# Reshaping a nanobody's interface with VapC1

The target was ribonuclease VapC1 from Aquifex aeolicus.

Target sequence: MNSEKVFVDGNVIVDIFDERRVNHKYSVQAIRILLANKFDLLTSSDLITTVYYVLSKIDKKKALSDIKEVVNILEIIPFGKAEVEKAIELMEGDKNFKDLEDTLQYVLAKKEGCKLILSNDKSFYSPDIEVLTTEEFCERWNTL

Starting nanobody: EVQLVESGGGVVQPGGSLRLSCAASGFTSDDDILYWYRQAAGIERELIASIYEGYAAKYVDSVKGRFTISRDNSENTMYLQMNSLRAEDTGLYYCARVVFGERGPIYYGEYWGQGTLVTVSS

Structure prediction before any mutation:
Amino acid sequence: MNSEKVFVDGNVIVDIFDERRVNHKYSVQAIRILLANKFDLLTSSDLITTVYYVLSKIDKKKALSDIKEVVNILEIIPFGKAEVEKAIELMEGDKNFKDLEDTLQYVLAKKEGCKLILSNDKSFYSPDIEVLTTEEFCERWNTL
Amino acid sequence: EVQLVESGGGVVQPGGSLRLSCAASGFTSDDDILYWYRQAAGIERELIASIYEGYAAKYVDSVKGRFTISRDNSENTMYLQMNSLRAEDTGLYYCARVVFGERGPIYYGEYWGQGTLVTVSS
Repeated sequence: MNSEKVFVDGNVIVDIFDERRVNHKYSVQAIRILLANKFDLLTSSDLITTVYYVLSKIDKKKALSDIKEVVNILEIIPFGKAEVEKAIELMEGDKNFKDLEDTLQYVLAKKEGCKLILSNDKSFYSPDIEVLTTEEFCERWNTL
Repeated sequence: EVQLVESGGGVVQPGGSLRLSCAASGFTSDDDILYWYRQAAGIERELIASIYEGYAAKYVDSVKGRFTISRDNSENTMYLQMNSLRAEDTGLYYCARVVFGERGPIYYGEYWGQGTLVTVSS
């Protein structure tokens, strides 16, 4: 059993359920590889509502079914005041943290001990946890 | 539903070869990830090879260069070609599949065969 934890950003989750997106194929493949190899996949509770909002613009019934699949397969990290305060502190102290949503995701991934963040947002900043796009993940998997 | 049946196990001398087969029924997808595991007496089951369409096959170091995993989608069958067999390769060999796409893109089922015995007599 692999017990390593991977944080999955909302854009990867949207990719999975929207075939029109350029990264759809790589994002589906990356998640399938991770699941089949028994990685623990995590995302944050606030990203769930964002993903639903984006997907519901396409098909509202399908969007809810898609969220059900996500919740059944990925662990959902709750957060509160302490995590928000940490994210604010990071943004005040390090100018590389430019976006509160991304910074909160980093804080949650760090708290849970994630070894990798999957995100197709090229501006996602992490000082210590490795960030890979889903294409980069699939390419690395192919060479191992 | 999905059923996996291994075959091709047997008794072979060191240095010999065997070809294991794993036939699947109730399955029609190329998107699955296919595995061979083995279990020697008194040891936990060990993943030894895996294959996913479009990706290079993966092997544990102890079998690299000697074993080859492959699949034949027209026969819904996967294979493990085992060459240069050694006494330590003795064990029960299982095929497994992780099947995606039945209910959604990341929902999956995991299916196992019953095992086929390989004995390498020294």

All structures and effects on binding described here came from computational prediction, not from laboratory measurement.

## The CDR2 and CDR3 contacts

The first variant was K58→F + I106→H. In the binder's CDR2, K58 had hydrogen-bonded to the backbone of target W141, N142 and L144. In CDR3, I106 had nestled among target I16, F17, I31, E69 and I73. Predicted affinity decreased sharply, leaving the starting design as the incumbent, the best so far. No reliable binding arrangement emerged. Phenylalanine cannot make lysine's side-chain hydrogen bonds, and histidine is polar for such a greasy patch, so either change could have been responsible.

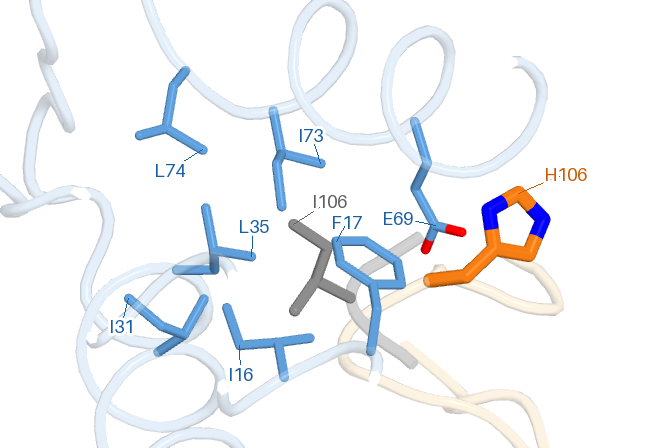
I106→H beside target I16, F17, I31 and I73, with the old side chain gray, the new one orange and target residues blue. Each close-up shows one of several predicted models, with close polar atoms joined by dashes; the text counts only contacts that most of the models share.

Next came Y52→Q + A57→S + V98→I + Y107→R. Binder Y52 had touched target I33, V98 target A36, and Y107 target E69 and I73, while A57 had no consistent partner. Predicted affinity was essentially unchanged, and the incumbent stayed. Q52 and I98 kept their predecessors' contacts. R107 lost target I73 but retained a backbone hydrogen bond to E69, suggesting some freedom in this side chain.

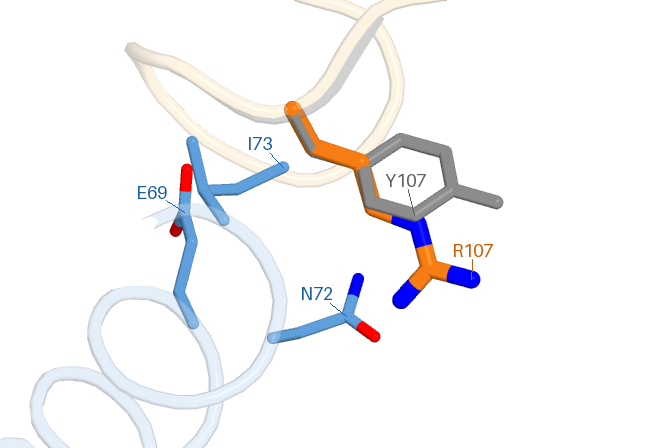
Y107→R beside target E69, N72 and I73.

D31→Q + A56→H + K58→L + F100→D altered all three binding loops. Binder D31 had formed a salt bridge with target R32, and F100 had rested against the same arginine. The A56 backbone had bonded to target N142, near the bonds from K58. The calculation strongly disfavored this variant and could not place it with confidence. Removing a salt bridge, an aromatic contact and lysine's hydrogen bonds together was probably too costly.

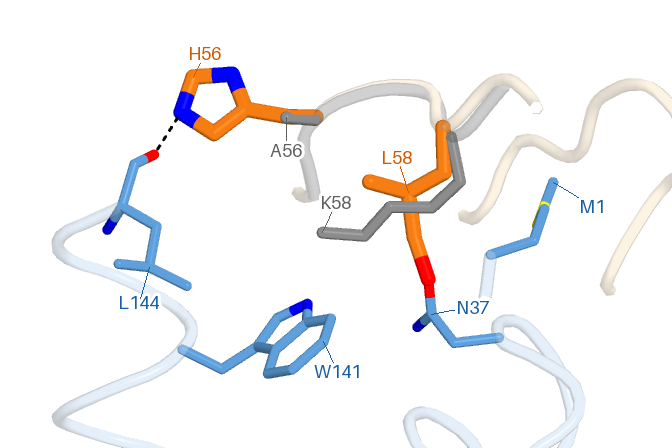
K58→L + A56→H, with the old binder overlaid on the new pose, near target M1, N37, W141 and L144.

In Y55→T + R103→K + P105→Y, the original Y55 had contacted target Q29, I33, C138 and N142. Binder R103 had grazed target E69, and P105 had lain against target I16 and F17. Predicted affinity decreased. Y105 reached further, to target E19 and H24, but T55 touched only target I33 and W141, K103 had no lasting contact, and A56 lost its bond to target N142. The losses around CDR2 may have outweighed the gains in CDR3.

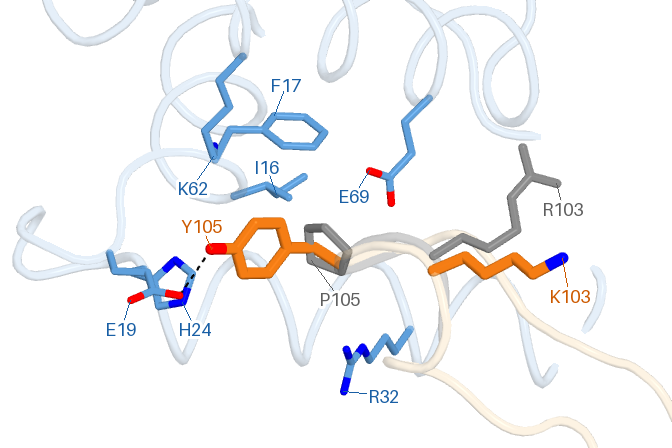
P105→Y + R103→K with target I16, F17, E19, H24 and E69.

The next variant combined I33→Y + Y52→T + A56→S + Y107→N. In CDR1, binder I33 had touched target A36. The other three had met target I33, N142 and the E69 and I73 pair, respectively. A large decrease in predicted affinity followed. Without a dependable model of the complex, the cause could not be traced to any one change.

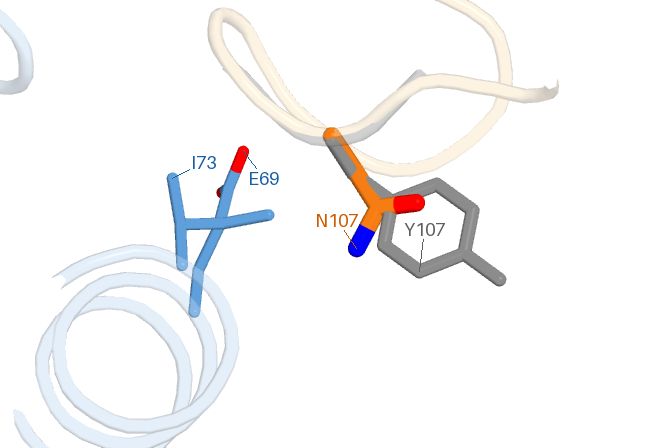
Y107→N beside target E69 and I73.

Y52→Q + A56→T + I106→L revisited the binder residues facing target I33, target N142 and the hydrophobic patch around target I31. Predicted affinity increased, and this variant became the incumbent. Q52 still touched target I33, T56 added a side-chain hydrogen bond to target N142, and L106 kept the isoleucine's partners while also reaching target V70. The new hydroxyl and leucine's different branching were both plausible contributors, though neither was tested alone.

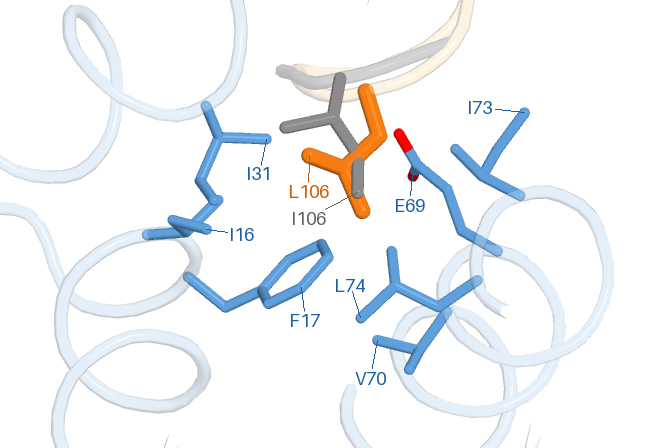
I106→L among target I16, F17, I31, V70 and I73.

## CDR3 against the target's helices

On that background came K58→R + V98→T + L106→I + Y107→E. Binder K58 had held target W141 and L144, V98 had touched target A36, and L106 had occupied the hydrophobic patch. Y107 had contacted target E69, N72 and I73. This variant was disfavored by the calculation. R58 kept the hydrogen bonds and T98 its contact, but I106 no longer reached target V70, and E107 touched only target E69. Reduced packing across several positions was a possible cause.

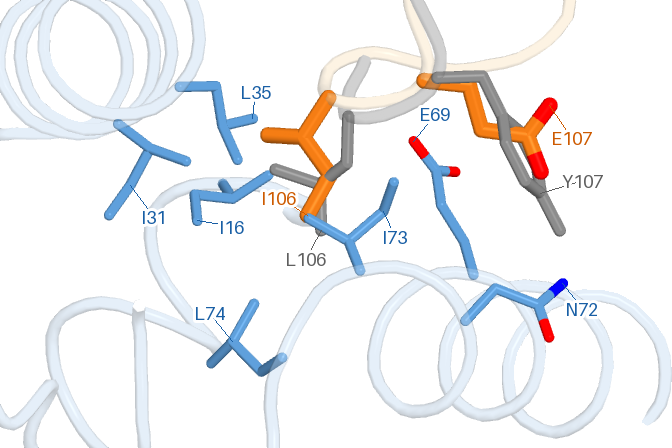
L106→I + Y107→E with target I16, I31, E69, N72 and I73.

G104→E + Y107→E + Y108→F stayed within CDR3. G104 had brushed target E69, Y107 had spanned target E69, N72 and I73, and Y108 had leaned on target L35. Relative to the incumbent, predicted affinity decreased. F108 retained target L35, E107 kept only its backbone bond, and E104 lay against the similarly charged target E69. Binder I33 and F100 also lost touch with target A36. That loosening may have mattered, but the contacts did not single out a cause.

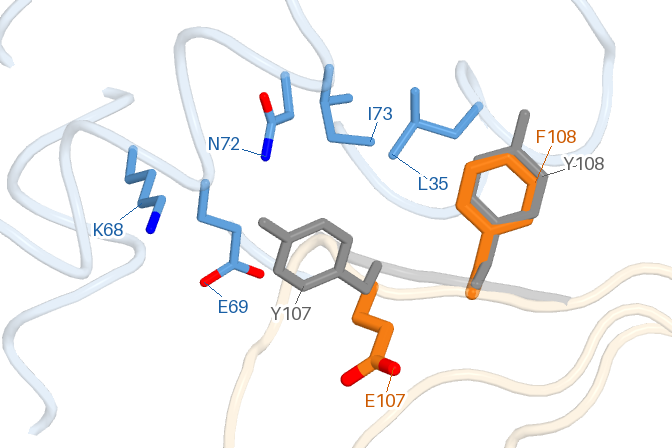
Y107→E + Y108→F near target L35, E69, N72 and I73.

Y35→L + Q52→M + V98→I + L106→Y followed. Binder Y35 had hydrogen-bonded to the backbone of target A36, while Q52, V98 and L106 had met target I33, A36 and the hydrophobic patch. Predicted affinity decreased steeply, and no convincing complex was found. Leucine lacks the hydroxyl for the bond at position 35, and tyrosine may have been too bulky at 106.

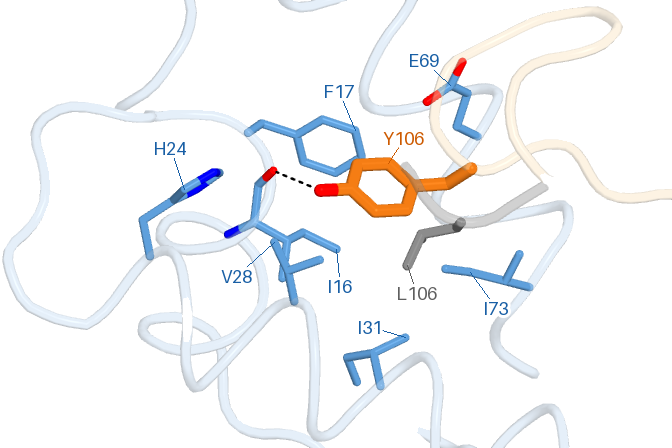
L106→Y with target I16, F17, H24, V28 and I31.

V98→I + L106→Y repeated two of those changes, replacing only the valine on target A36 and the leucine in the patch. The calculation strongly disfavored this pair, again without settling on a binding arrangement. Because V98→I had appeared earlier in a neutral variant, Y106 was the likelier cause. Together with the histidine variant, this suggested that the patch suited aliphatic side chains better than rings bearing polar groups.

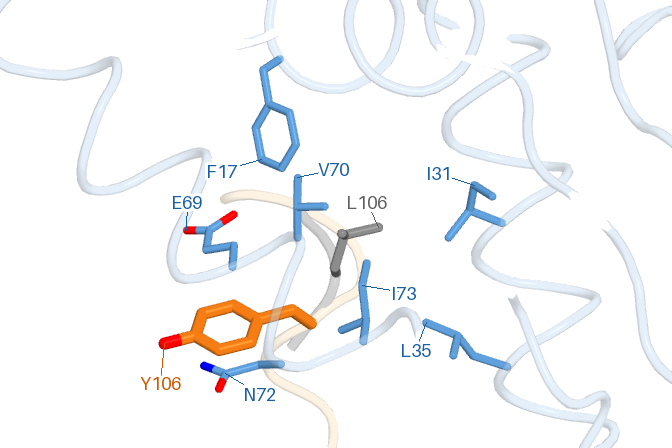
L106→Y with target F17, I31, L35, V70 and I73.

## CDR1 and the surrounding loop positions

I33→F + G101→S + Y107→E + Y108→F paired CDR1 with CDR3. In the incumbent, binder I33 had touched target I33 and A36, and G101 had skimmed target R32. Y107 had lain along target E69, N72 and I73, and Y108 on target L35. The calculation favored this variant, making it the new incumbent.

F33 covered target R32 as well as I33 and A36, and binder Y35 gained a hydrogen bond to target N37. S101 remained marginal, E107 kept only its backbone bond, and F108 stayed on target L35. Since the changes at 107 and 108 had also occurred in a disfavored variant, the broader packing of F33 was an attractive explanation, though an unproven one.

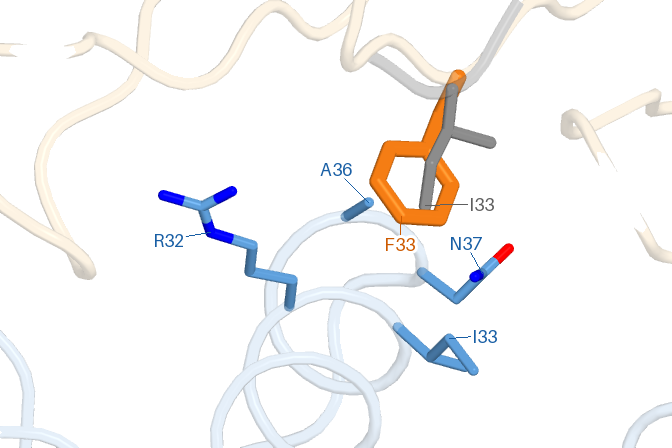
Binder I33→F against target R32, I33, A36 and N37.

In T28→I + T56→A, binder T28 had made no regular contact, whereas T56 had bonded to target N142 through both backbone and side chain. Predicted affinity decreased. I28 found no partner, A56 kept only the backbone bond, and binder K58 lost its packing against target L144. The missing threonine hydroxyl was the most evident candidate, although an indirect effect of I28 remained possible.

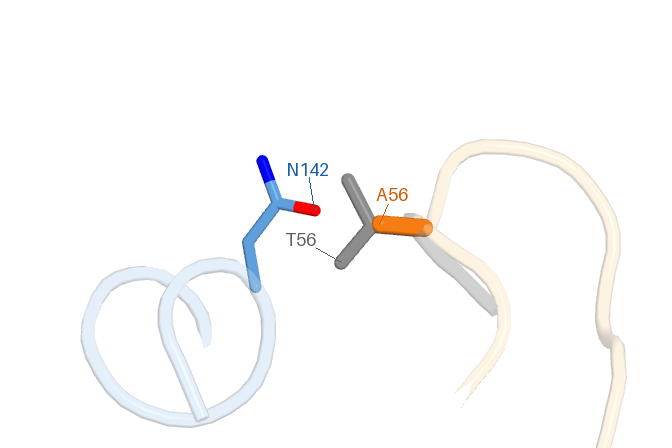
T56→A beside target N142.

T56→A + L106→I + E107→Y + F108→Y restored four starting residues. T56 had bonded to target N142, L106 had filled the patch, the E107 backbone had bonded to target E69, and F108 had touched target L35. Predicted affinity held about level, so the incumbent remained. A56 hardly reached target N142, and I106 traded target F17 and V70 for L35. Y107 kept the backbone bond, Y108 gained target I73, and K58 regained a bond to target L144. Gains may have offset losses, and neither T56 nor L106 appeared indispensable.

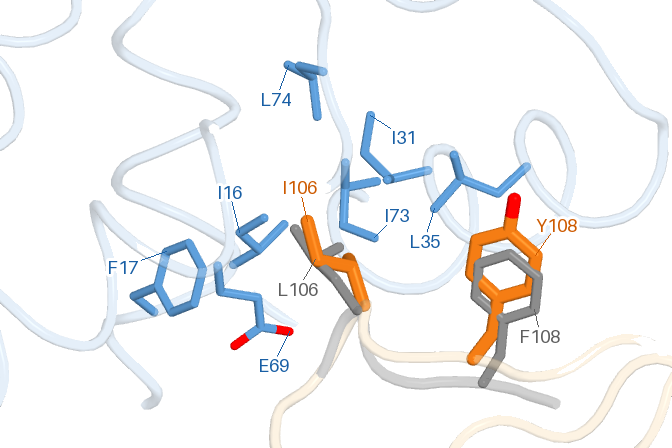
L106→I + F108→Y among target I16, F17, I31, L35 and I73.

A57→S + G104→E changed two peripheral binder residues: A57 had lacked a stable contact, and G104 had only grazed target R32 and E69. Predicted affinity increased slightly, and both changes were kept. S57 still had no partner, and E104 sat near the negative charge of target E69, so their own contacts did not explain the gain. A new backbone hydrogen bond from binder S101 to target R32 hinted at a small adjustment of the loop.

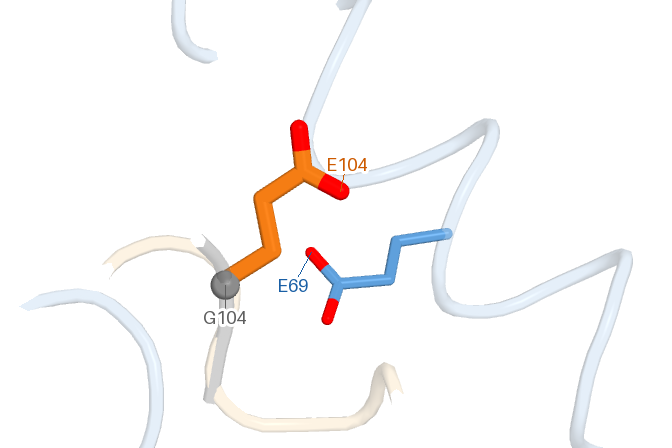
G104→E beside target E69.

## The interface as a whole

That variant was the best overall, and the calculation strongly favored it over the start. It carried I33→F + Y52→Q + A56→T + A57→S + G101→S + G104→E + I106→L + Y107→E + Y108→F.

Final nanobody: EVQLVESGGGVVQPGGSLRLSCAASGFTSDDDFLYWYRQAAGIERELIASIQEGYTSKYVDSVKGRFTISRDNSENTMYLQMNSLRAEDTGLYYCARVVFSEREPLEFGEYWGQGTLVTVSS

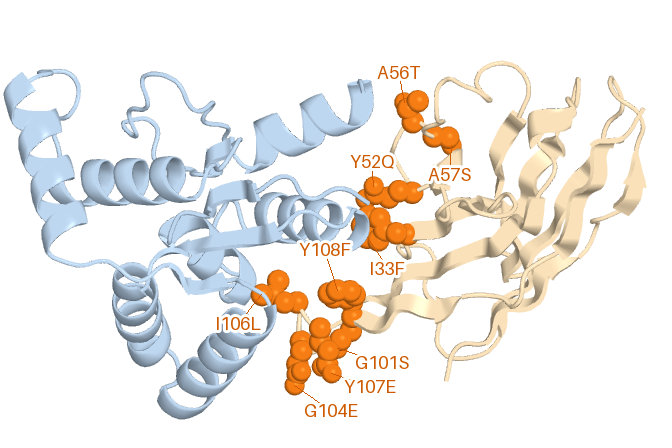
The final complex, with the target pale blue, the binder pale orange and side chains that differ from the start as orange spheres.

The predictions favored a binder with leucine or isoleucine at 106, set beside P105 in the target's hydrophobic patch around I16, F17 and I31. Along the target stretch from R32 to K38, the favored design used F33, V98, F100 and F108 for nonpolar packing, Y35 for hydrogen bonds and E110 for a salt bridge. Near target W141 and N142, it offered a large aromatic side chain at 55, a small hydrogen-bonding one at 56 and a long donor, lysine, at 58. Binder position 107 acted mainly through its backbone and accepted varied side chains.

The changes to avoid, according to the predictions, were histidine or tyrosine at binder position 106, hydrophobic replacements for K58 and, more tentatively, a smaller residue at 55. Each was tested only alongside other changes, so these preferences remained inferences.